# Designing a minibinder against ferrous iron transporter B

This site on ferrous iron transporter B from Enterobacterales poses a problem in mixed chemistry. Exposed strand edges offer backbone hydrogen bonds, the groove between them is hydrophobic, and its rim is polar. A binder has to make up for the water it displaces from each.

Target sequence: MKKQLHALALLSVISGAAVSTANAADGTIQFNGEIIDAACTVSPASASQTVTLGQVSDNAFAAQGDTAGATAFQIDLTSCPATVTSATVKFDGTAYQGDNSALELTQGAGVATGVGIQIRNADNSVLPLFTPSQSITLSQAGTNTLKFNAAYVAKAATVTAGPANATATFSVVYN

Starting minibinder, 70 residues: SGYPIGFLSKEEEEFLKSLLKKYGLDPDEETRRKMYEEYLKNQGIDDPKNYEKAFEIFKSQLDPMKKKLQ

All structures and binding outcomes here are predictions, with no affinity measurements behind them.

The starting binder lays its residues 3 to 8 along the groove as a strand, pairing with target Gln49, Val51 and Leu53 on one side and Ala166, Ala168 and Phe170 on the other. Its first and third helices meet the rim. Each design is compared with the working design, meaning the best so far, and every swap is in the binder.

1. A54E, in the third helix, is expected to give a weaker binder. Ala54 has no steady contact with the target, yet with glutamate the binder cannot be placed reliably. The contacts do not explain why.

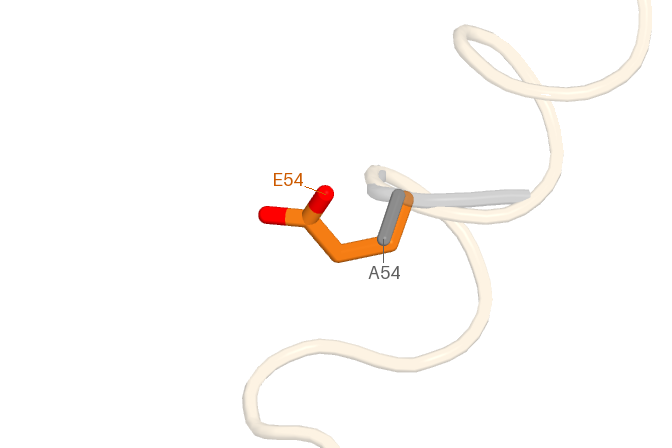
A54E, with no target residue near enough to draw; close-ups show the old side chain in gray, the new one in orange and target residues in blue. These views use one predicted model apiece and draw its polar contacts as dashes; some don't hold up in repeat predictions, and the text doesn't count them.

2. With G2K, just ahead of the strand, the expectation is a weaker binder. Gly2 only grazes target Thr169 and Phe170, and the lysine design has no dependable bound position. Glycine's small size or flexibility may help the chain enter the groove.

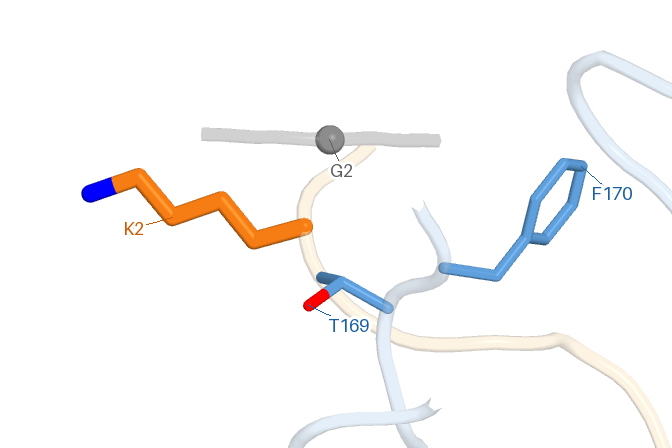
G2K beside target Thr169 and Phe170.

3. Y3D, at the start of the strand, is expected to weaken binding. Tyr3 lies against target Val42, Ala47 and Phe170 and pairs with the Phe170 backbone. Aspartate leaves the binding mode uncertain, probably because a short, charged side chain covers this nonpolar patch poorly.

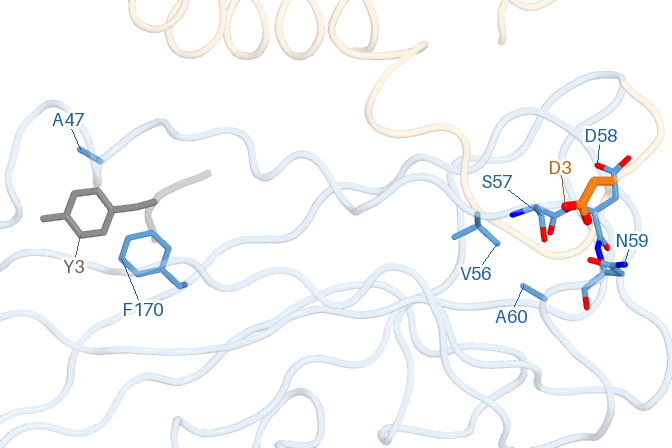
Y3D overlaid on the earlier pose, with target residues including Ala47, Asp58 and Phe170.

4. Together, the strand swaps G6V and F7I are expected to make a stronger binder, which becomes the working design. Val6 keeps glycine's backbone bonds to target Gln49 and Val51 and adds packing against Thr50. Ile7 meets target Leu53 and Ile117 but gives up most of the pocket that Phe7 fills. The binder shifts, bringing its Lys10 against target Gln55 and losing some contact with Ser48, Thr167 and Thr169. This design alone cannot assign the gain to either swap.

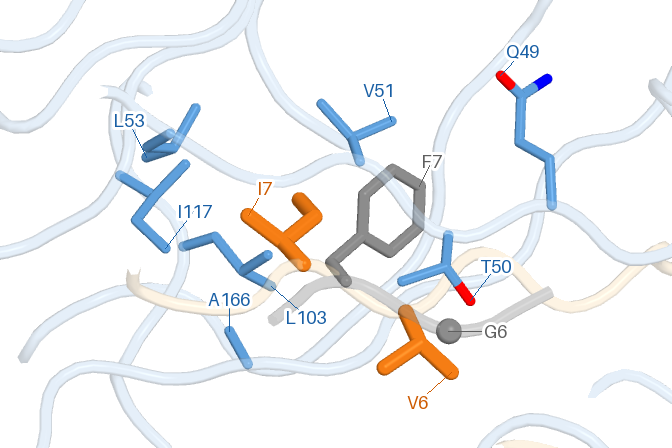
G6V and F7I with target residues including Thr50, Leu53 and Ile117.

5. A54E, made in this new background, leaves expected binding about the same and is not kept. Ala54 here touches target Leu11, whereas glutamate finds no lasting partner and the binder moves. As comparison with design 1 shows, a swap's effect can depend on the surrounding sequence.

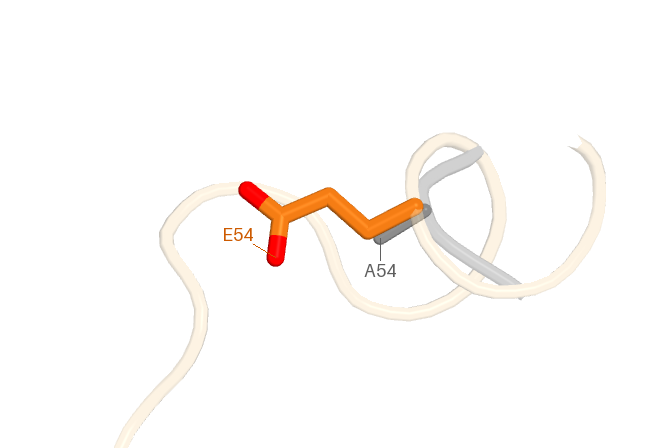
A54E, with no target residue within drawing range.

6. A much stronger binder is expected from P64V, in the third helix, and the swap is carried forward. Pro64 only brushes target Thr50, while valine rests against it. The binder resettles, with new hydrogen bonds from its Gln43, Gly44 and Ser60 to target Asn165, Ala109 and Ser48, respectively. Replacing proline restores a backbone NH, so a more regular helix may contribute alongside the packing.

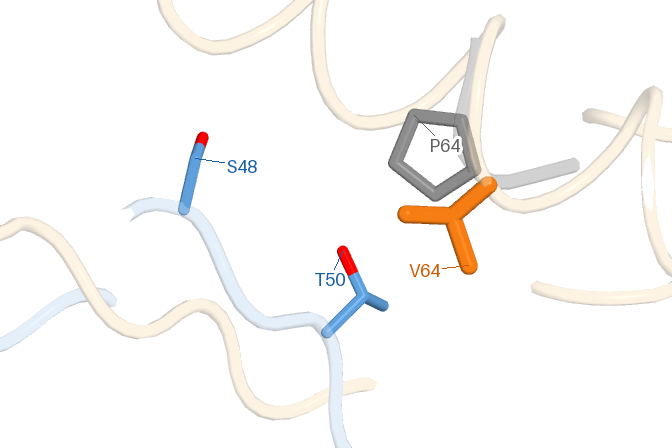
P64V near target Ser48 and Thr50.

7. I7F restores the original strand residue and is expected to give a stronger binder, so it joins the working design. Where isoleucine reaches target Leu53 and Ile117, the ring contacts Val51, Phe73, Leu103, Ile117, Ile119 and Ala150. Filling this pocket apparently outweighs lost rim contacts with target Asn165 and Gln55. It also suggests that G6V supplies the gain in design 4.

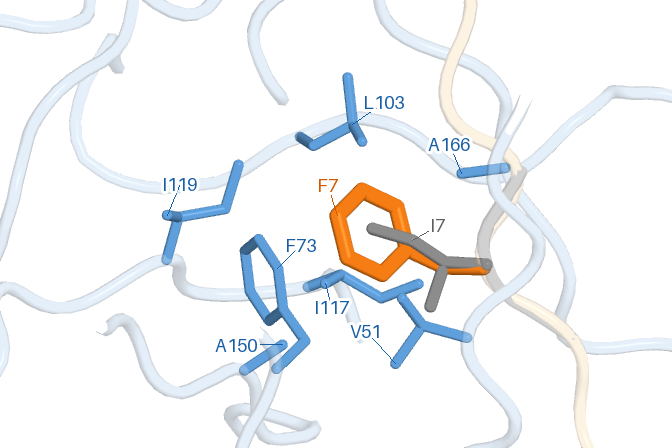
I7F among target Val51, Phe73, Leu103, Ile117, Ile119, Ala150 and Ala166.

8. The design carrying E13N, in the first helix, is expected to be a much weaker binder. Like glutamate, asparagine touches and hydrogen-bonds to target Thr52. However, binder Val6, Ser9 and Lys10 lose their respective contacts with target Thr50, Tyr152 and Thr52. The shorter, neutral side chain may keep its bond at its neighbours' expense.

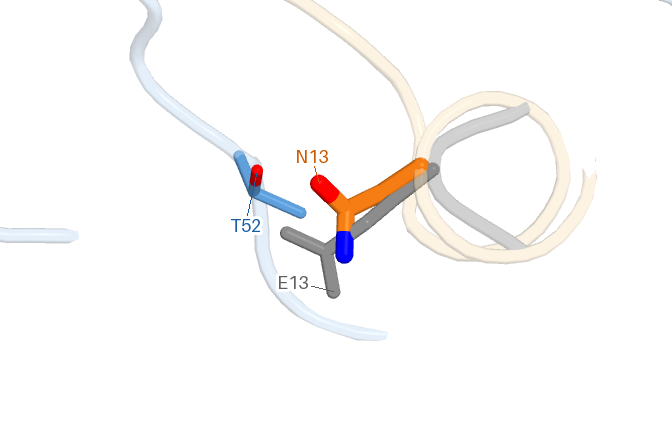
E13N beside target Thr52.

9. Expected binding falls sharply with I57S, in the third helix. Ile57 makes only glancing contact with target Thr167, and serine has no steady target partner. Binder Ser9 loses its bond to target Tyr152, although contacts with target Leu53 and Gln55 appear. Isoleucine's bulk may support the binder's own fold, since its direct contact seems too slight to explain the drop.

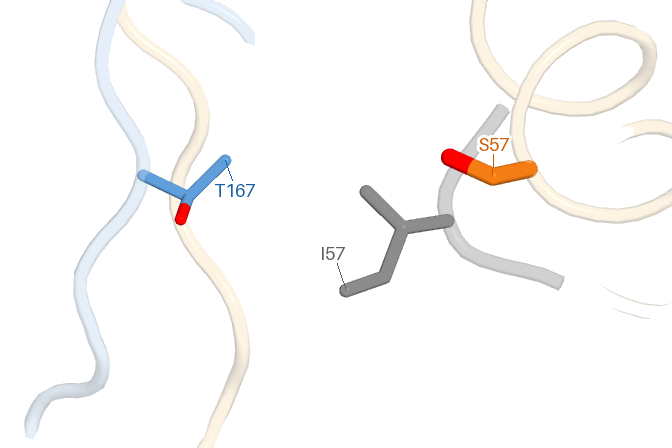
I57S near target Thr167.

10. E12R, in the first helix, is expected to produce a much weaker binder. Arginine lies against target Asn165 as glutamate does, but binder Gln43 loses its hydrogen bond to that residue. The longer, positive side chain may disturb the polar groups gathered there.

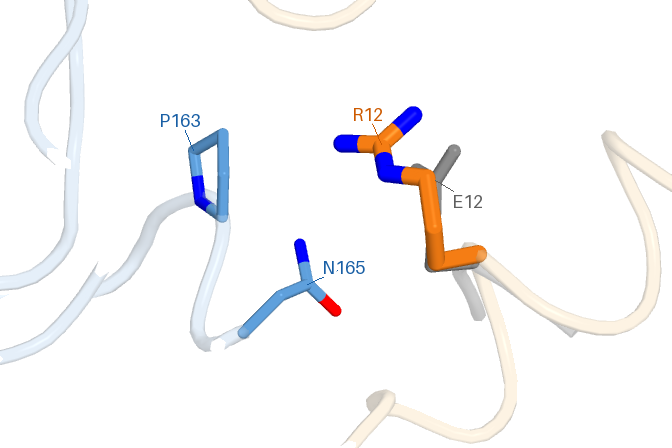
E12R with target Pro163 and Asn165.

11. Combining F7L in the strand with E13A in the first helix is expected to weaken binding greatly. No reliable complex emerges. Leucine offers the target's pocket less bulk than phenylalanine, and alanine cannot make glutamate's hydrogen bond to target Thr52. Either change, or both, could be responsible.

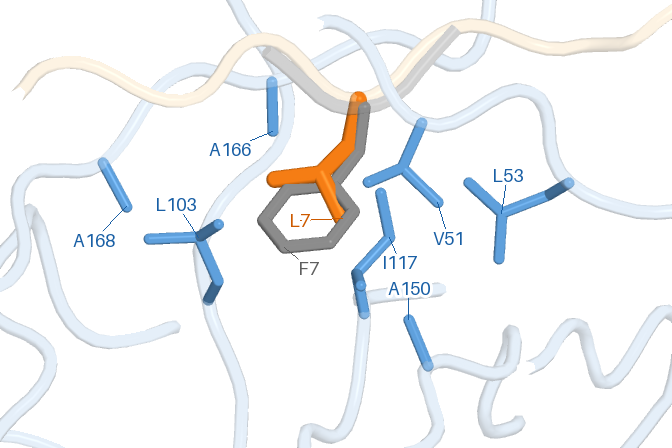
F7L among target residues including Val51, Leu53, Leu103 and Ile117.

12. With V6S, in the strand, the binder is expected to be about as strong, and the working design keeps valine. Serine preserves the backbone bonds to target Gln49 and Val51 and the packing against Thr50. A small side chain seems sufficient here, whether polar or nonpolar.

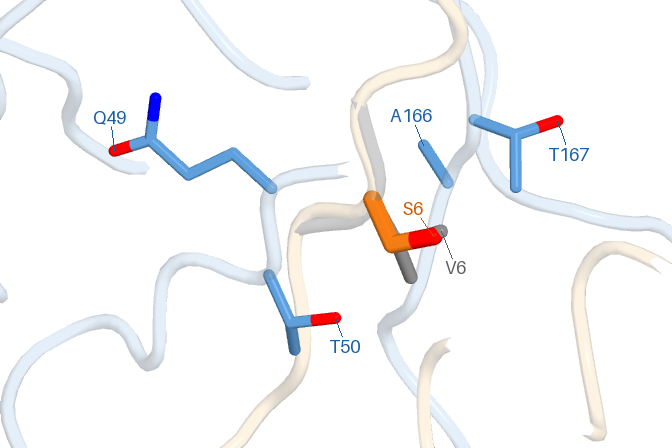
V6S with target Gln49, Thr50, Ala166 and Thr167.

13. K68T, near the end of the third helix, yields what is expected to be a much weaker binder. Lys68 scarcely reaches target Thr52, and threonine holds no steady contact. The binder shifts: its Phe7 gains target Leu53, but its Ser9, Gly44 and Val64 lose contacts with target Tyr152, Ala109 and Thr50, respectively. The cost therefore seems largely indirect.

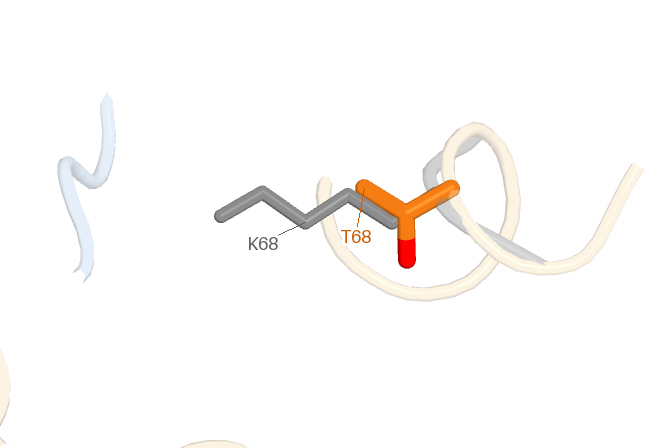
K68T, with no target residue close enough to show.

14. E12S, in the first helix, is expected to make a stronger binder and enters the working design. Serine replaces glutamate's packing against target Asn165 with a hydrogen bond. Binder Tyr39 also bonds to Asn165, and binder Lys10 regains target Gln55. Compared with glutamate or arginine, a small hydroxyl side chain plausibly leaves more room for other partners of the asparagine.

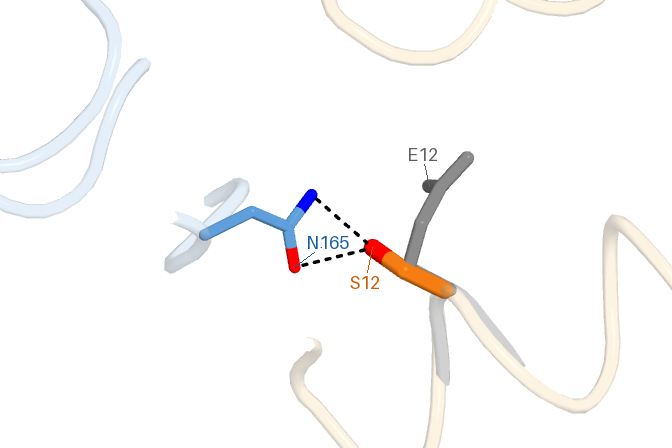
E12S beside target Asn165.

15. For F7N, in the strand, the expectation is a much weaker binder. The ring that fills the target's hydrophobic pocket is gone, and no trustworthy bound arrangement is found. Burying an amide there would probably strip it of water without supplying replacement hydrogen bonds.

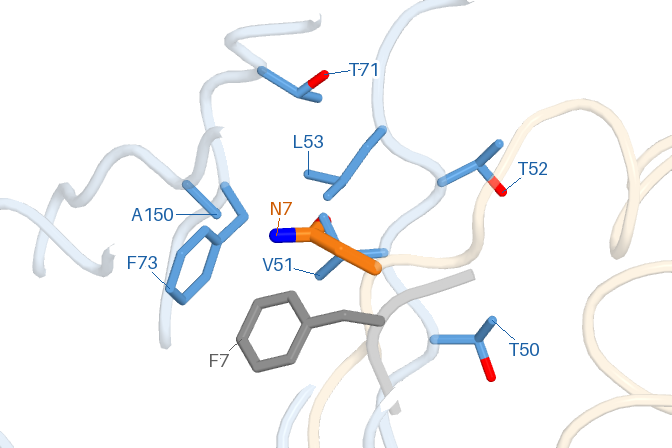
F7N overlaid on the earlier pose, with target residues including Val51, Leu53, Phe73 and Ala150.

16. E13D shortens a first-helix side chain by one carbon and is expected to give a far weaker binder. Aspartate retains the packing and hydrogen bond with target Thr52, but binder Lys10 loses Thr52 and binder Tyr39 loses its bond to target Asn165. Since charge is conserved, this result and design 8 together suggest that glutamate's reach matters.

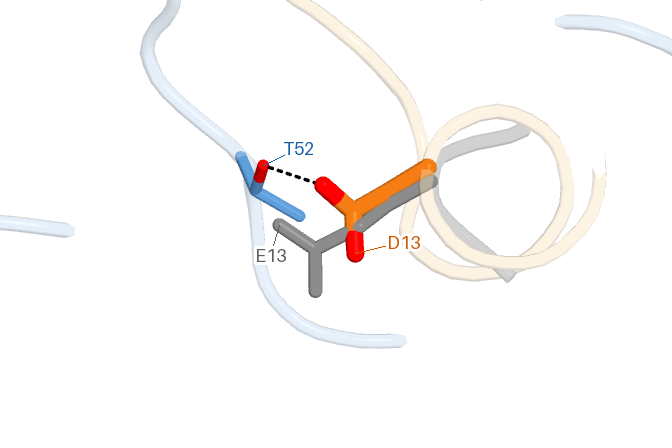
E13D next to target Thr52.

17. Pairing I5F in the strand with Y39E in the second helix is expected to make binding much weaker. Phe5 keeps most of isoleucine's groove contacts but loses target Thr169, while Glu39 lacks tyrosine's bond to target Asn165. Crowding in the groove and the missing bond are both plausible causes, and this design cannot separate them.

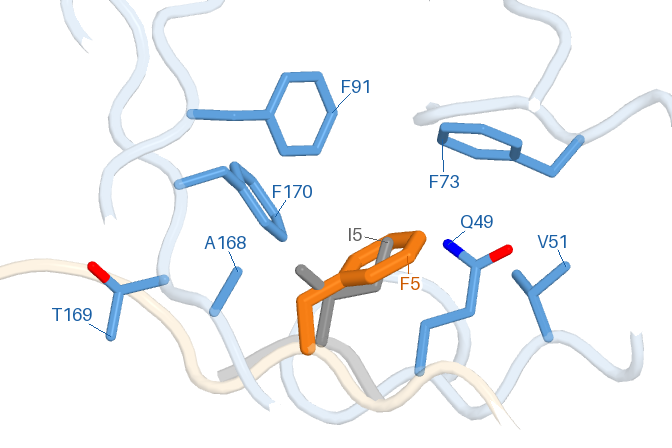
I5F among target Gln49, Val51, Phe73, Phe91, Ala168, Thr169 and Phe170.

The best overall is design 14, which differs from the start by G6V, E12S and P64V. It is expected to be a much stronger binder than the starting design, and its interface is predicted with confidence.

Final sequence: SGYPIVFLSKESEEFLKSLLKKYGLDPDEETRRKMYEEYLKNQGIDDPKNYEKAFEIFKSQLDVMKKKLQ

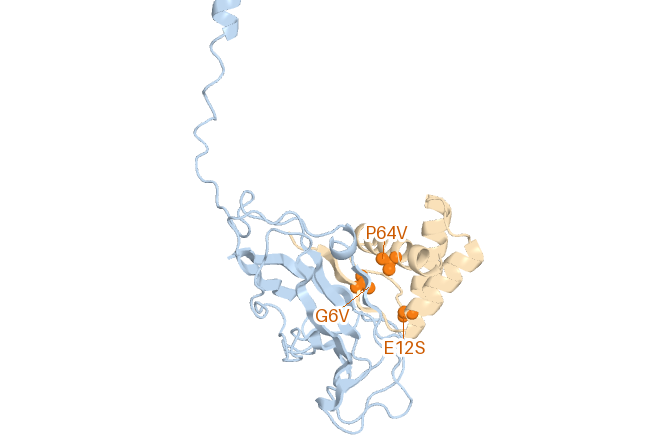
The whole final complex, with the target pale blue, the binder pale orange and the side chains that differ from the start as orange spheres.

For this target, the predictions favor a binder strand that pairs with both edges of the groove and fills it with hydrophobic side chains. Tyr3 covers the patch at target Phe170, Ile5 lies against target Phe73 and Phe91, and Phe7 occupies the pocket around target Leu103 and Ile117. Binder position 6 accepts valine or serine.

At the rim, they favor the long Glu13 at target Thr52, the small Ser12 with Tyr39 and Gln43 around target Asn165, and valine over proline at position 64, against target Thr50. They argue against short polar residues at binder positions 3 and 7, arginine at 12 and a shortened side chain at 13. Binder Gly2, Ile57 and Lys68 are also worth keeping: they hardly touch the target, yet the one replacement tried at each lowers predicted binding.